Substitutions in a minibinder against a bacterial TolC family protein

Target, a bacterial TolC family protein: LGYERSKLNKINAEITKQQTDINLQQNIYQSYTNAKAALLRFNASNKSVEASQKAYDFAAKRYEAGLSNTLDLITNQNNLLRTKLDRLNNQFDYIFRIKLLEFYKGQGIKL

Starting minibinder, 70 residues: DSDLSSEAVLESIDEVYEAKEKKGDKAEKEKLKKLFDEMNKVAKSGKGSPEEITSYYEKLPKELQKILAN

A model of the two together, with the target as the first chain:
Amino acid sequence: LGYERSKLNKINAEITKQQTDINLQQNIYQSYTNAKAALLRFNASNKSVEASQKAYDFAAKRYEAGLSNTLDLITNQNNLLRTKLDRLNNQFDYIFRIKLLEFYKGQGIKL
Amino acid sequence: DSDLSSEAVLESIDEVYEAKEKKGDKAEKEKLKKLFDEMNKVAKSGKGSPEEITSYYEKLPKELQKILAN
């Protein structure tokens, strides 16, 4: 009776360990995928900033030459601000995703 | 890579506030930089839980929304 209960307890502990290892591996893969997606979003937002900067620079030159109005200039300035804010938010998100990945990988080392 | 370093993020914060051109922005900029540094300190210690790291990450987008509202 005592031997059979001890044997079942050992089998249950082994199953629990396997489930924990599977869950950790899943968290690592999810964190990696999320970090990769965040990097892709940052790269896209970087291109948006570049395009918005060029558009603003052109709008500023036309305004100084008297070829456009203040509304046109302000519209381009606000769009440049928006794209820079989007990029910054994507930079925050990427760093966040990398730190989560490092945490879960560190759990694997420590067990 | 180097574009996503802590130094690059701090530079991007400066770029946002330069584009905004509003009085009082210096205090908001420093608050945002402080929040970012606090998040990195928690994560770098190796003792921060995912919940703690997430808590700081949620604060950063909220501060950015305040910039847009002003």

The site lay mostly along one target helix, from Gln77 to Tyr104, with Phe42 contributing from another helical stretch. Target Leu81, Leu85, Leu88, Phe92, Ile95, Phe96 and Phe103 formed a long hydrophobic strip, bordered by polar residues including Lys84, Arg87, Gln91, Asp93 and Lys99. The binder covered this surface with three helices and its N-terminal loop.

Every structure and outcome described here was computed, and none was tested in the laboratory. Each variant was built from, and compared with, the best design up to that point, called the reference.

1. Leu68Asn, in the binder's third helix, lowered predicted affinity. The leucine had rested against target Leu85, and with asparagine the binder could no longer be placed reliably on the target. A polar amide was plausibly a poor neighbour for this hydrophobic patch, although the result did not separate the cost of adding asparagine from that of removing leucine. The starting design remained the reference.

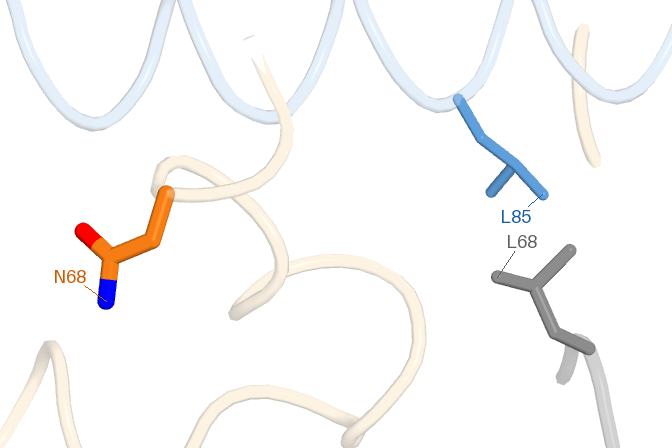
Leu68Asn is overlaid on the reference pose beside target Leu85, with the old side chain in gray, the new one in orange and the target residue in blue. Here and below, any dashes link polar atoms that lie close in one sampled model; some don't hold up in repeat predictions, and the text doesn't count them.

2. Asp3Leu, Ser49Pro, Tyr57Asp and Pro61Glu together were predicted to impair binding severely. Binder Asp3 had touched target Phe42 and made a backbone hydrogen bond to Gln91, while binder Tyr57 had lain against target Phe92 and Phe96 and hydrogen-bonded to Asp93. The other two positions had made little or no contact. The variant had no dependable pose and was discarded. Replacing an aromatic ring with a carboxylate beside target Asp93 was a likely liability, but its effect was not isolated.

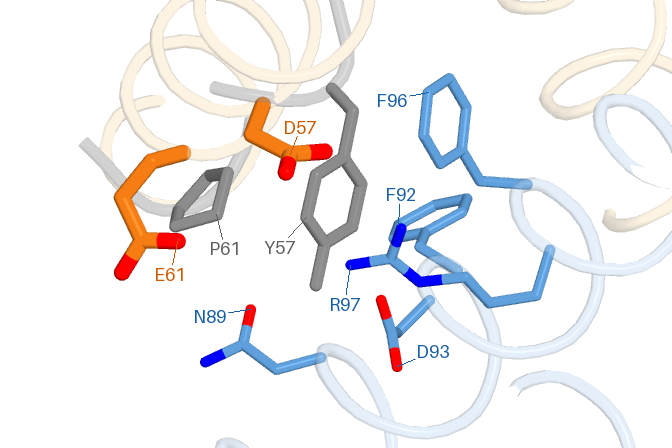
Tyr57Asp and Pro61Glu are shown with target Asn89, Phe92, Asp93, Phe96 and Arg97.

3. With Ala19Met, Val42Ala, Lys44Asp and Leu68Ala, the modelled interface improved. In the binder's first helix, Ala19 had scarcely reached the target, whereas the longer methionine lay against target Leu80, Leu81 and Lys84. In the second helix, Asp44 formed a salt bridge to target Lys99, despite the like charge of target Glu102 nearby; the original lysine had lacked a steady partner. Binder position 42 made no lasting contact before or after, and Ala68 gave up the contact with target Leu85.

Elsewhere, binder Glu15 gained a salt bridge to target Lys84, while binder Tyr57 lost its contacts with target Phe92 and Asp93. Added hydrophobic packing and charge pairing could explain the gain, though no single substitution could be credited. Leucine at binder position 68 was evidently dispensable in this setting. All four substitutions were carried forward in the new reference.

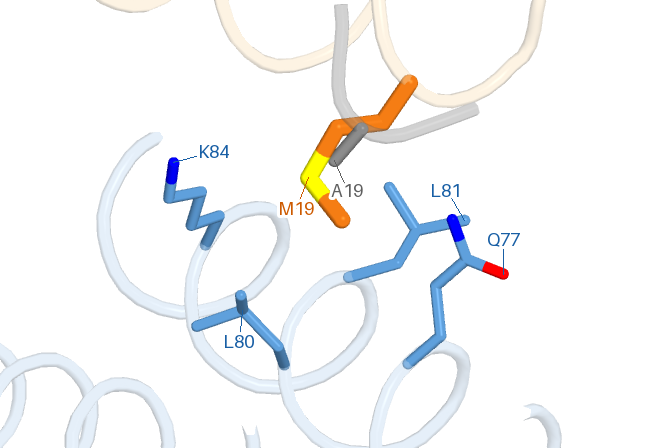
Ala19Met is shown with target Gln77, Leu80, Leu81 and Lys84.

4. Predicted affinity was lower with Leu4Val, in the binder's N-terminal loop. Leucine had reached target Phe42, Gln91 and Tyr94, but valine kept only Tyr94. Packing also shifted elsewhere, with losses that included binder Phe36 against target Ile95. The shorter side chain probably could not span the space between the target's two aromatic rings, and Leu4 stayed.

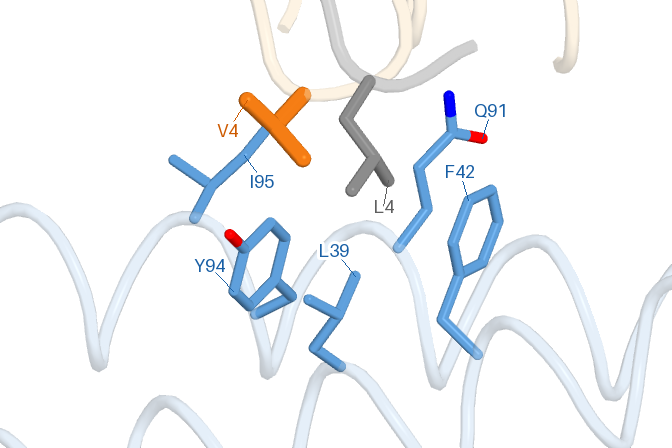
Leu4Val is shown among target Leu39, Phe42, Gln91, Tyr94 and Ile95.

5. Ile53Glu, in the binder's third helix, was predicted to impair binding. Isoleucine had packed against target Phe96 and Lys99, whereas glutamate only grazed those residues and Leu100. A nearby lysine might seem to invite an acidic side chain, yet no salt bridge appeared. The position seemed to depend on nonpolar packing, and the reference kept its isoleucine.

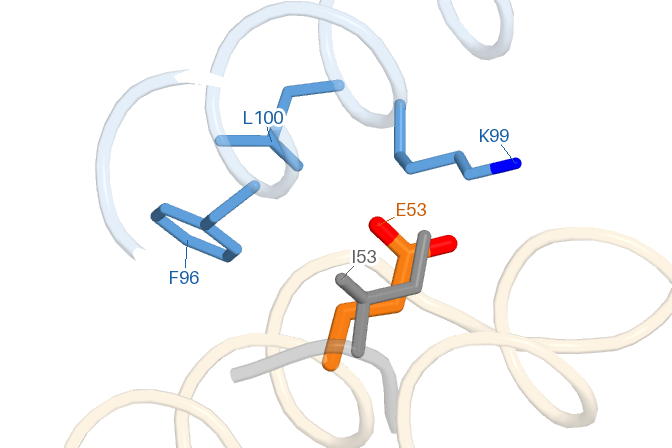
Ile53Glu appears beside target Phe96, Lys99 and Leu100.

6. Lys66Ser, late in the binder's third helix, left predicted affinity essentially unchanged. Lysine had lain against target Asn89 and Asp93. Serine hydrogen-bonded to that same asparagine, while a backbone hydrogen bond to it from binder Leu64 disappeared. The gains and losses may simply have cancelled, and the substitution was not adopted.

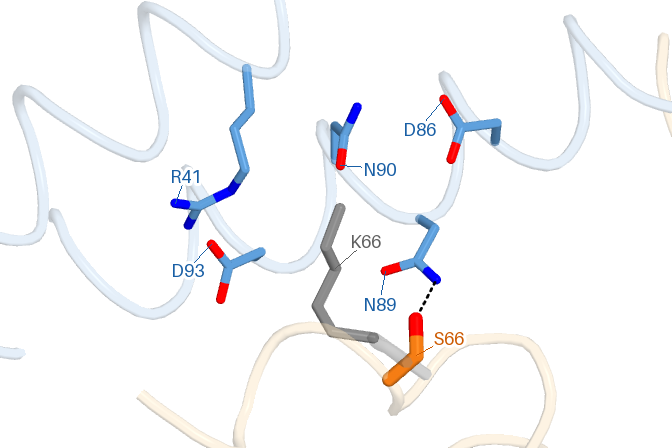
Lys66Ser is shown with target Arg41, Asp86, Asn89, Asn90 and Asp93.

7. Under the combination of Asp3Gly, Glu15Ala, Asp44Glu and Pro50Gly, the modelled interface deteriorated sharply. In the reference, binder Asp3 had touched target Phe42, and binder Pro50 had met target Leu100, Phe103 and Tyr104. Salt bridges had joined binder Glu15 to target Lys84 and Arg87, and binder Asp44 to target Lys99. No trustworthy pose emerged for the variant, which was dropped. Removing the Glu15 charge and introducing two flexible glycines could both have contributed, but their effects could not be separated.

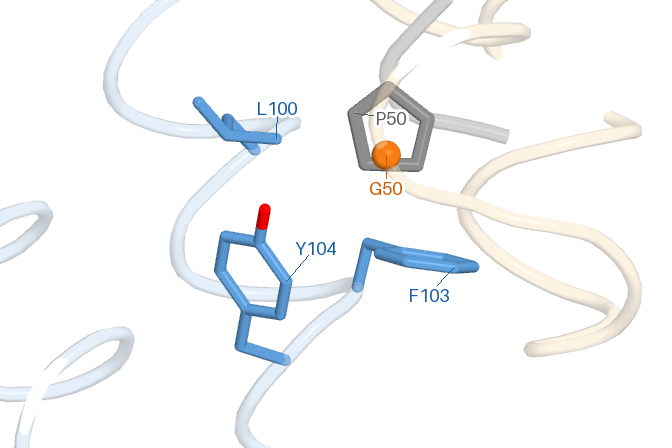
Pro50Gly is shown against target Leu100, Phe103 and Tyr104.

8. Lys20Val, in the binder's first helix, gave a much lower predicted affinity. Lysine had leaned on target Leu81, a reminder that its long hydrocarbon stem can serve as a packing surface. With valine, the binder's placement became uncertain. Valine is shorter and less favourable in a helix, which may have mattered, but the modest original contact did not explain so large an effect. Lys20 was retained.

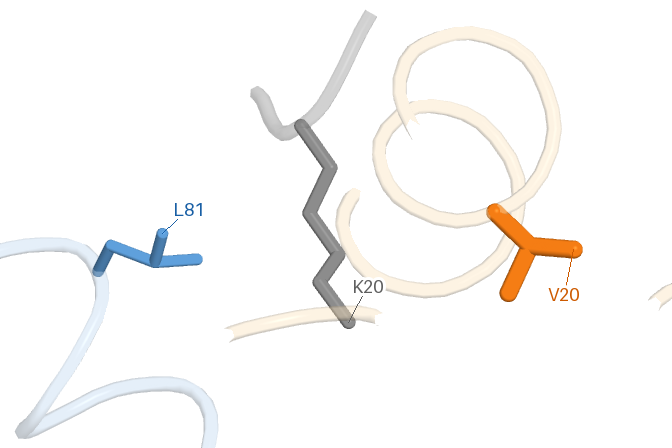
Lys20Val is overlaid on the reference pose next to target Leu81.

9. Leu4Met made no appreciable difference to predicted affinity. In the binder's N-terminal loop, methionine preserved the leucine's contacts with target Phe42, Gln91 and Tyr94 and also reached Ile95. Set beside the valine result, this suggested that the position needed a hydrophobic side chain of sufficient length, with little to gain from further reach. The reference was unchanged.

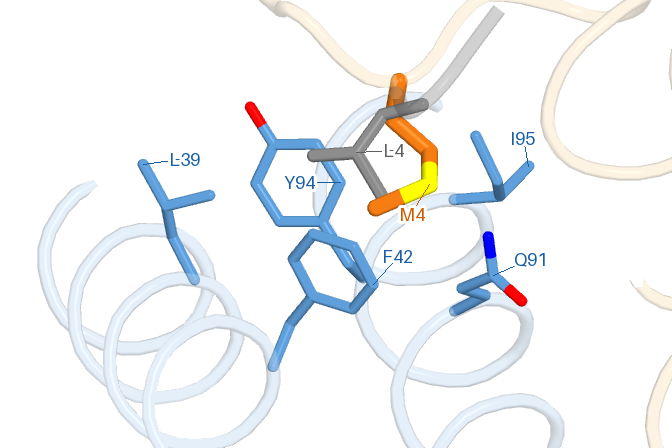
Leu4Met is shown among target Leu39, Phe42, Gln91, Tyr94 and Ile95.

10. Ser6Pro, at the start of the binder's first helix, was predicted to improve binding. Serine had made no steady contact, and proline only brushed target Ile95. Other changes lay farther away: binder Val9, Met39 and Tyr57 gained packing against target Gln91, Phe96 and Phe92, respectively, while binder Lys20, Pro50 and Ile53 lost it against target Leu81, Leu100 and Lys99. Proline restricts the backbone and is often well accommodated in a helix's first turn, so it may have helped by settling the binder's shape. This variant became the reference.

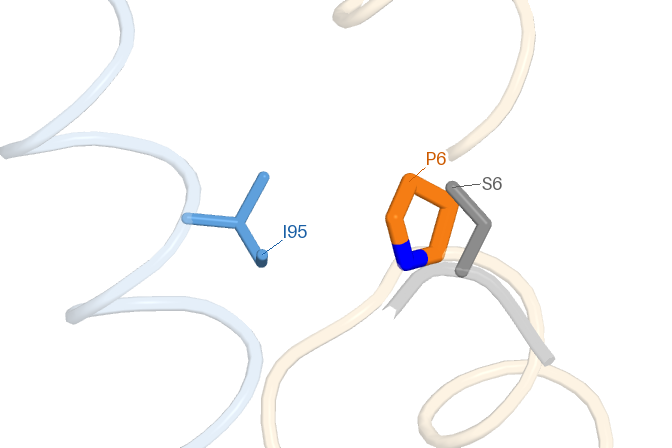
Ser6Pro appears beside target Ile95.

11. Gly48Arg, Ile53Asn, Tyr57Lys and Pro61Ile together lowered predicted affinity greatly. Binder positions 48 and 61 remained at the fringe of the interface. Binder Asn53 kept the contact with target Phe96 but lost Leu100. Binder Lys57 formed a salt bridge to target Asp93, but lacked the tyrosine's contact with target Phe92 and sat near the positive charge of target Arg97. The new charge pair apparently could not offset poorer coverage of the hydrophobic strip, though the blame could not be assigned to one substitution. None was kept.

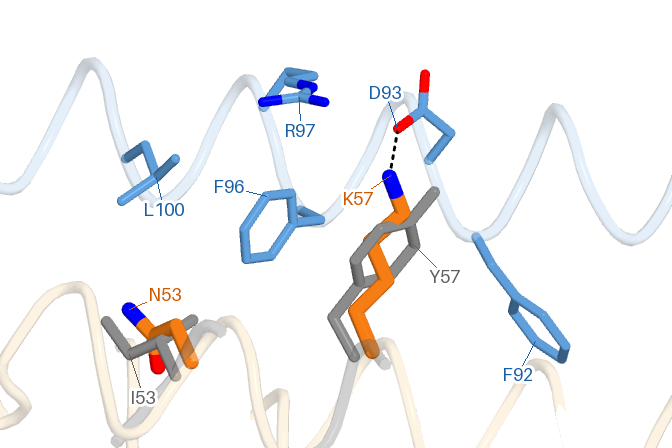
Tyr57Lys and Ile53Asn are shown with target Phe92, Asp93, Phe96, Arg97 and Leu100.

12. Leu4Gln was predicted to impair binding substantially. The binder's leucine had nestled among target Phe42, Gln91 and Tyr94, and with glutamine no bound arrangement could be predicted with confidence. Glutamine is close to the tolerated methionine in length, so its polarity was the likelier problem: burying an amide is costly unless it finds hydrogen-bond partners. Leucine again stayed in place.

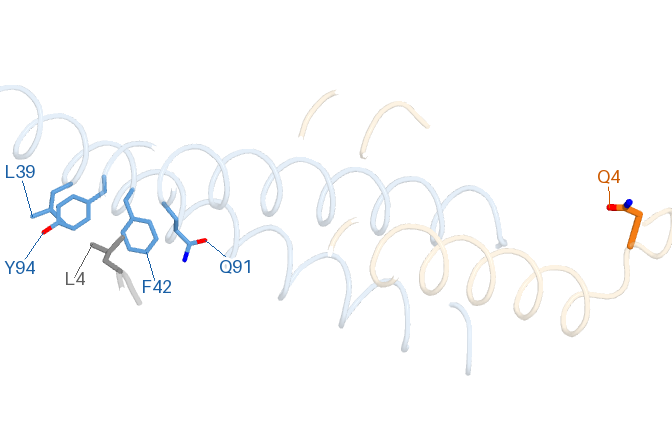
Leu4Gln is overlaid on the reference pose with target Leu39, Phe42, Gln91 and Tyr94.

13. With Pro50Met, at the start of the binder's third helix, the modelled interface deteriorated. Methionine retained the proline's contacts with target Phe103 and Tyr104 and added Leu100. Farther along the helix, however, binder Thr54 lost target Phe96 and binder Tyr57 lost target Phe92. The bulkier residue may have bought local contact at the expense of the helix's fit over the centre of the site. It was not carried forward.

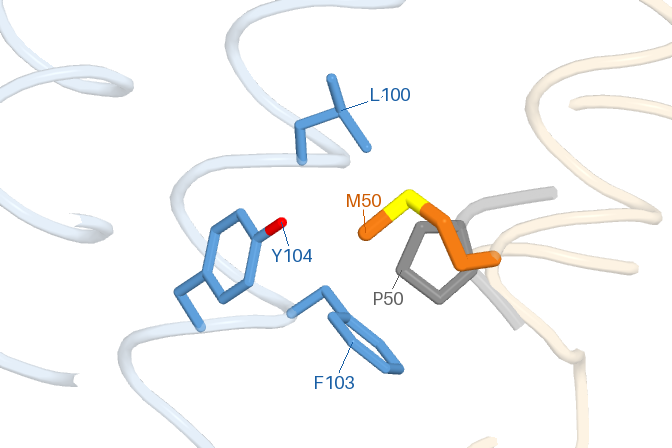
Pro50Met is shown against target Leu100, Phe103 and Tyr104.

14. Predicted affinity held about level with Ser12Ala, in the binder's first helix. Serine had hydrogen-bonded to target Gln91, whereas alanine made only glancing contact with target Leu88 and Gln91. Either that bond contributed little, or alanine's strong preference for helices compensated for its loss. The reference kept Ser12.

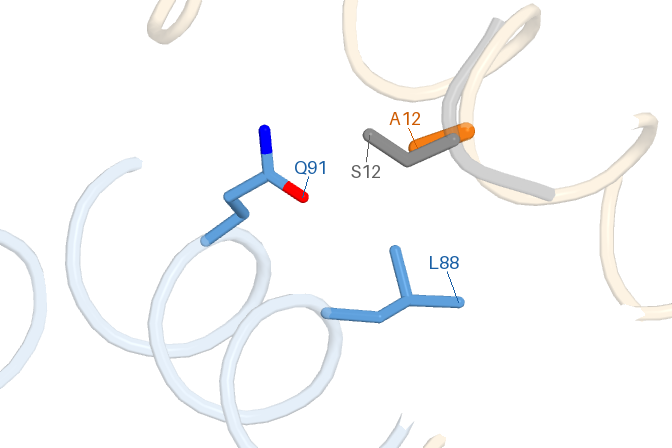
Ser12Ala appears beside target Leu88 and Gln91.

15. Pro50Ala gave a higher predicted affinity. Where the binder's proline had met both target Phe103 and Tyr104, alanine met only Tyr104, and binder Ile53 took up packing against target Phe103. Together with the methionine result, this suggested that a small side chain let the third helix seat more favourably, even though it touched less of the target itself. Ala50 was carried forward in the new reference.

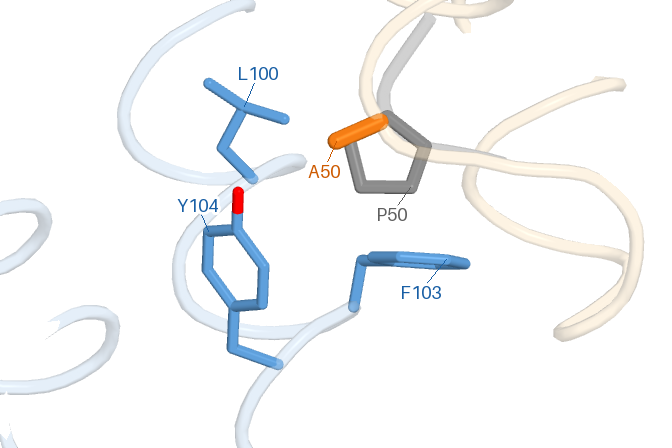
Pro50Ala is shown against target Leu100, Phe103 and Tyr104.

16. Tyr57Ser, in the binder's third helix, was predicted to impair binding. Tyrosine had covered target Phe92, Asp93 and Phe96 and hydrogen-bonded to Asp93; serine retained only the contact with Phe96. Binder Leu64 picked up target Phe92, evidently without making up the difference. Serine also has a hydroxyl, but presumably lacked the reach and broad surface that the ring supplied. Tyrosine was retained.

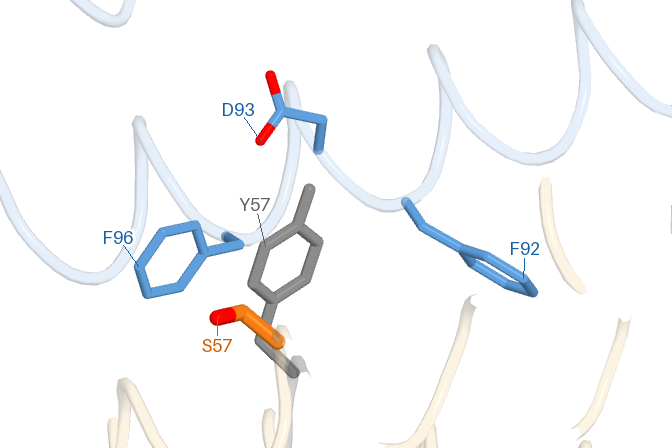
Tyr57Ser is shown with target Phe92, Asp93 and Phe96.

17. Ser5Thr, in the binder's N-terminal loop, was predicted neither to improve nor to impair binding noticeably. Both residues only skimmed target Ile95, so the added methyl group probably found little to pack against. The reference stayed as it was.

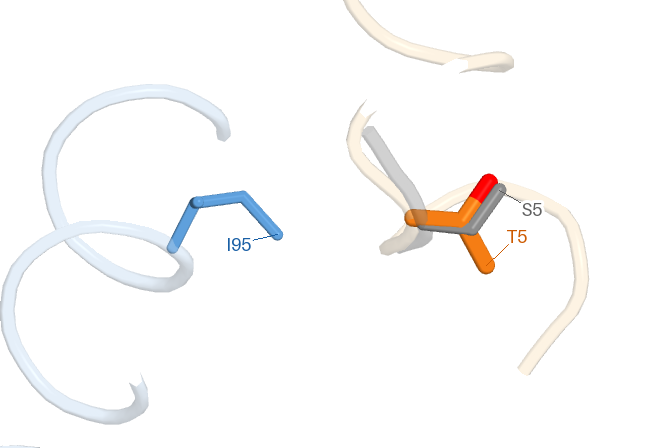
Ser5Thr appears beside target Ile95.

18. With Tyr57Leu, predicted affinity was lower. The binder's new leucine touched target Asp93, Phe96 and Arg97, but lost both the contact with Phe92 and the hydrogen bond to Asp93. Surrounding contacts rearranged: binder Phe36 and Tyr56 gained target Phe96, while binder Leu32 and Met39 lost target Phe92 and Ile95, respectively. Hydrophobicity alone seemed insufficient where tyrosine offered both a ring and a polar tip, and the substitution was not adopted.

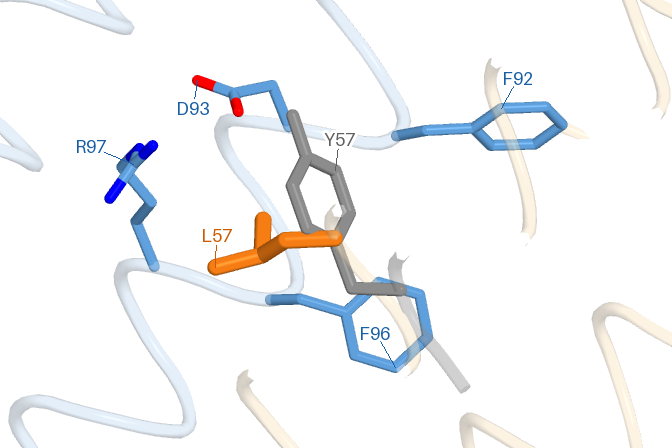
Tyr57Leu is shown with target Phe92, Asp93, Phe96 and Arg97.

The best design overall was variant 15, which carried Ser6Pro, Ala19Met, Val42Ala, Lys44Asp, Pro50Ala and Leu68Ala. Its predicted affinity was much higher than that of the starting design, and its interface was modelled with confidence.

Final sequence: DSDLSPEAVLESIDEVYEMKEKKGDKAEKEKLKKLFDEMNKAADSGKGSAEEITSYYEKLPKELQKIAAN

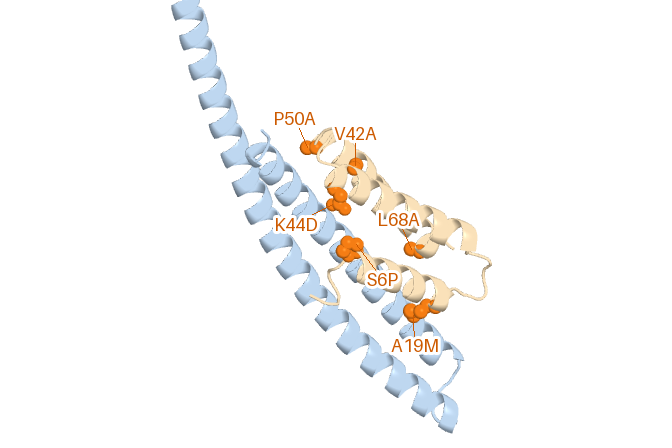
The whole final complex is shown with the target in pale blue, the binder in pale orange and the side chains that differ from the start as orange spheres.

Against this target, the predictions favoured continuous nonpolar coverage of the hydrophobic strip. Binder Val9, Ile13, Leu32, Phe36 and Leu60 gathered around target Phe92, and binder Val16, Leu64 and Ile67 covered target Leu85, although none of these was varied. Among the binder positions tested individually, the preferences were for leucine or methionine at 4, hydrophobic isoleucine at 53, and tyrosine at 57, where it joined aromatic packing to a hydrogen bond with target Asp93. The predictions also favoured a binder with proline at 6, the long lysine at 20 and a small alanine at 50.

At the margins, the favoured design paired acidic binder residues 15 and 44 with the target's basic side chains and laid Met19 across target Leu80 and Leu81, though the evidence for these came only from combined substitutions. The binder changes to avoid were polar replacements at 4 or 53, valine at 4 or 20, asparagine at 68, bulky methionine at 50, and loss of the tyrosine at 57. An added contact or salt bridge did not by itself ensure higher predicted affinity, particularly when packing over target Phe92 and Phe96 was disturbed.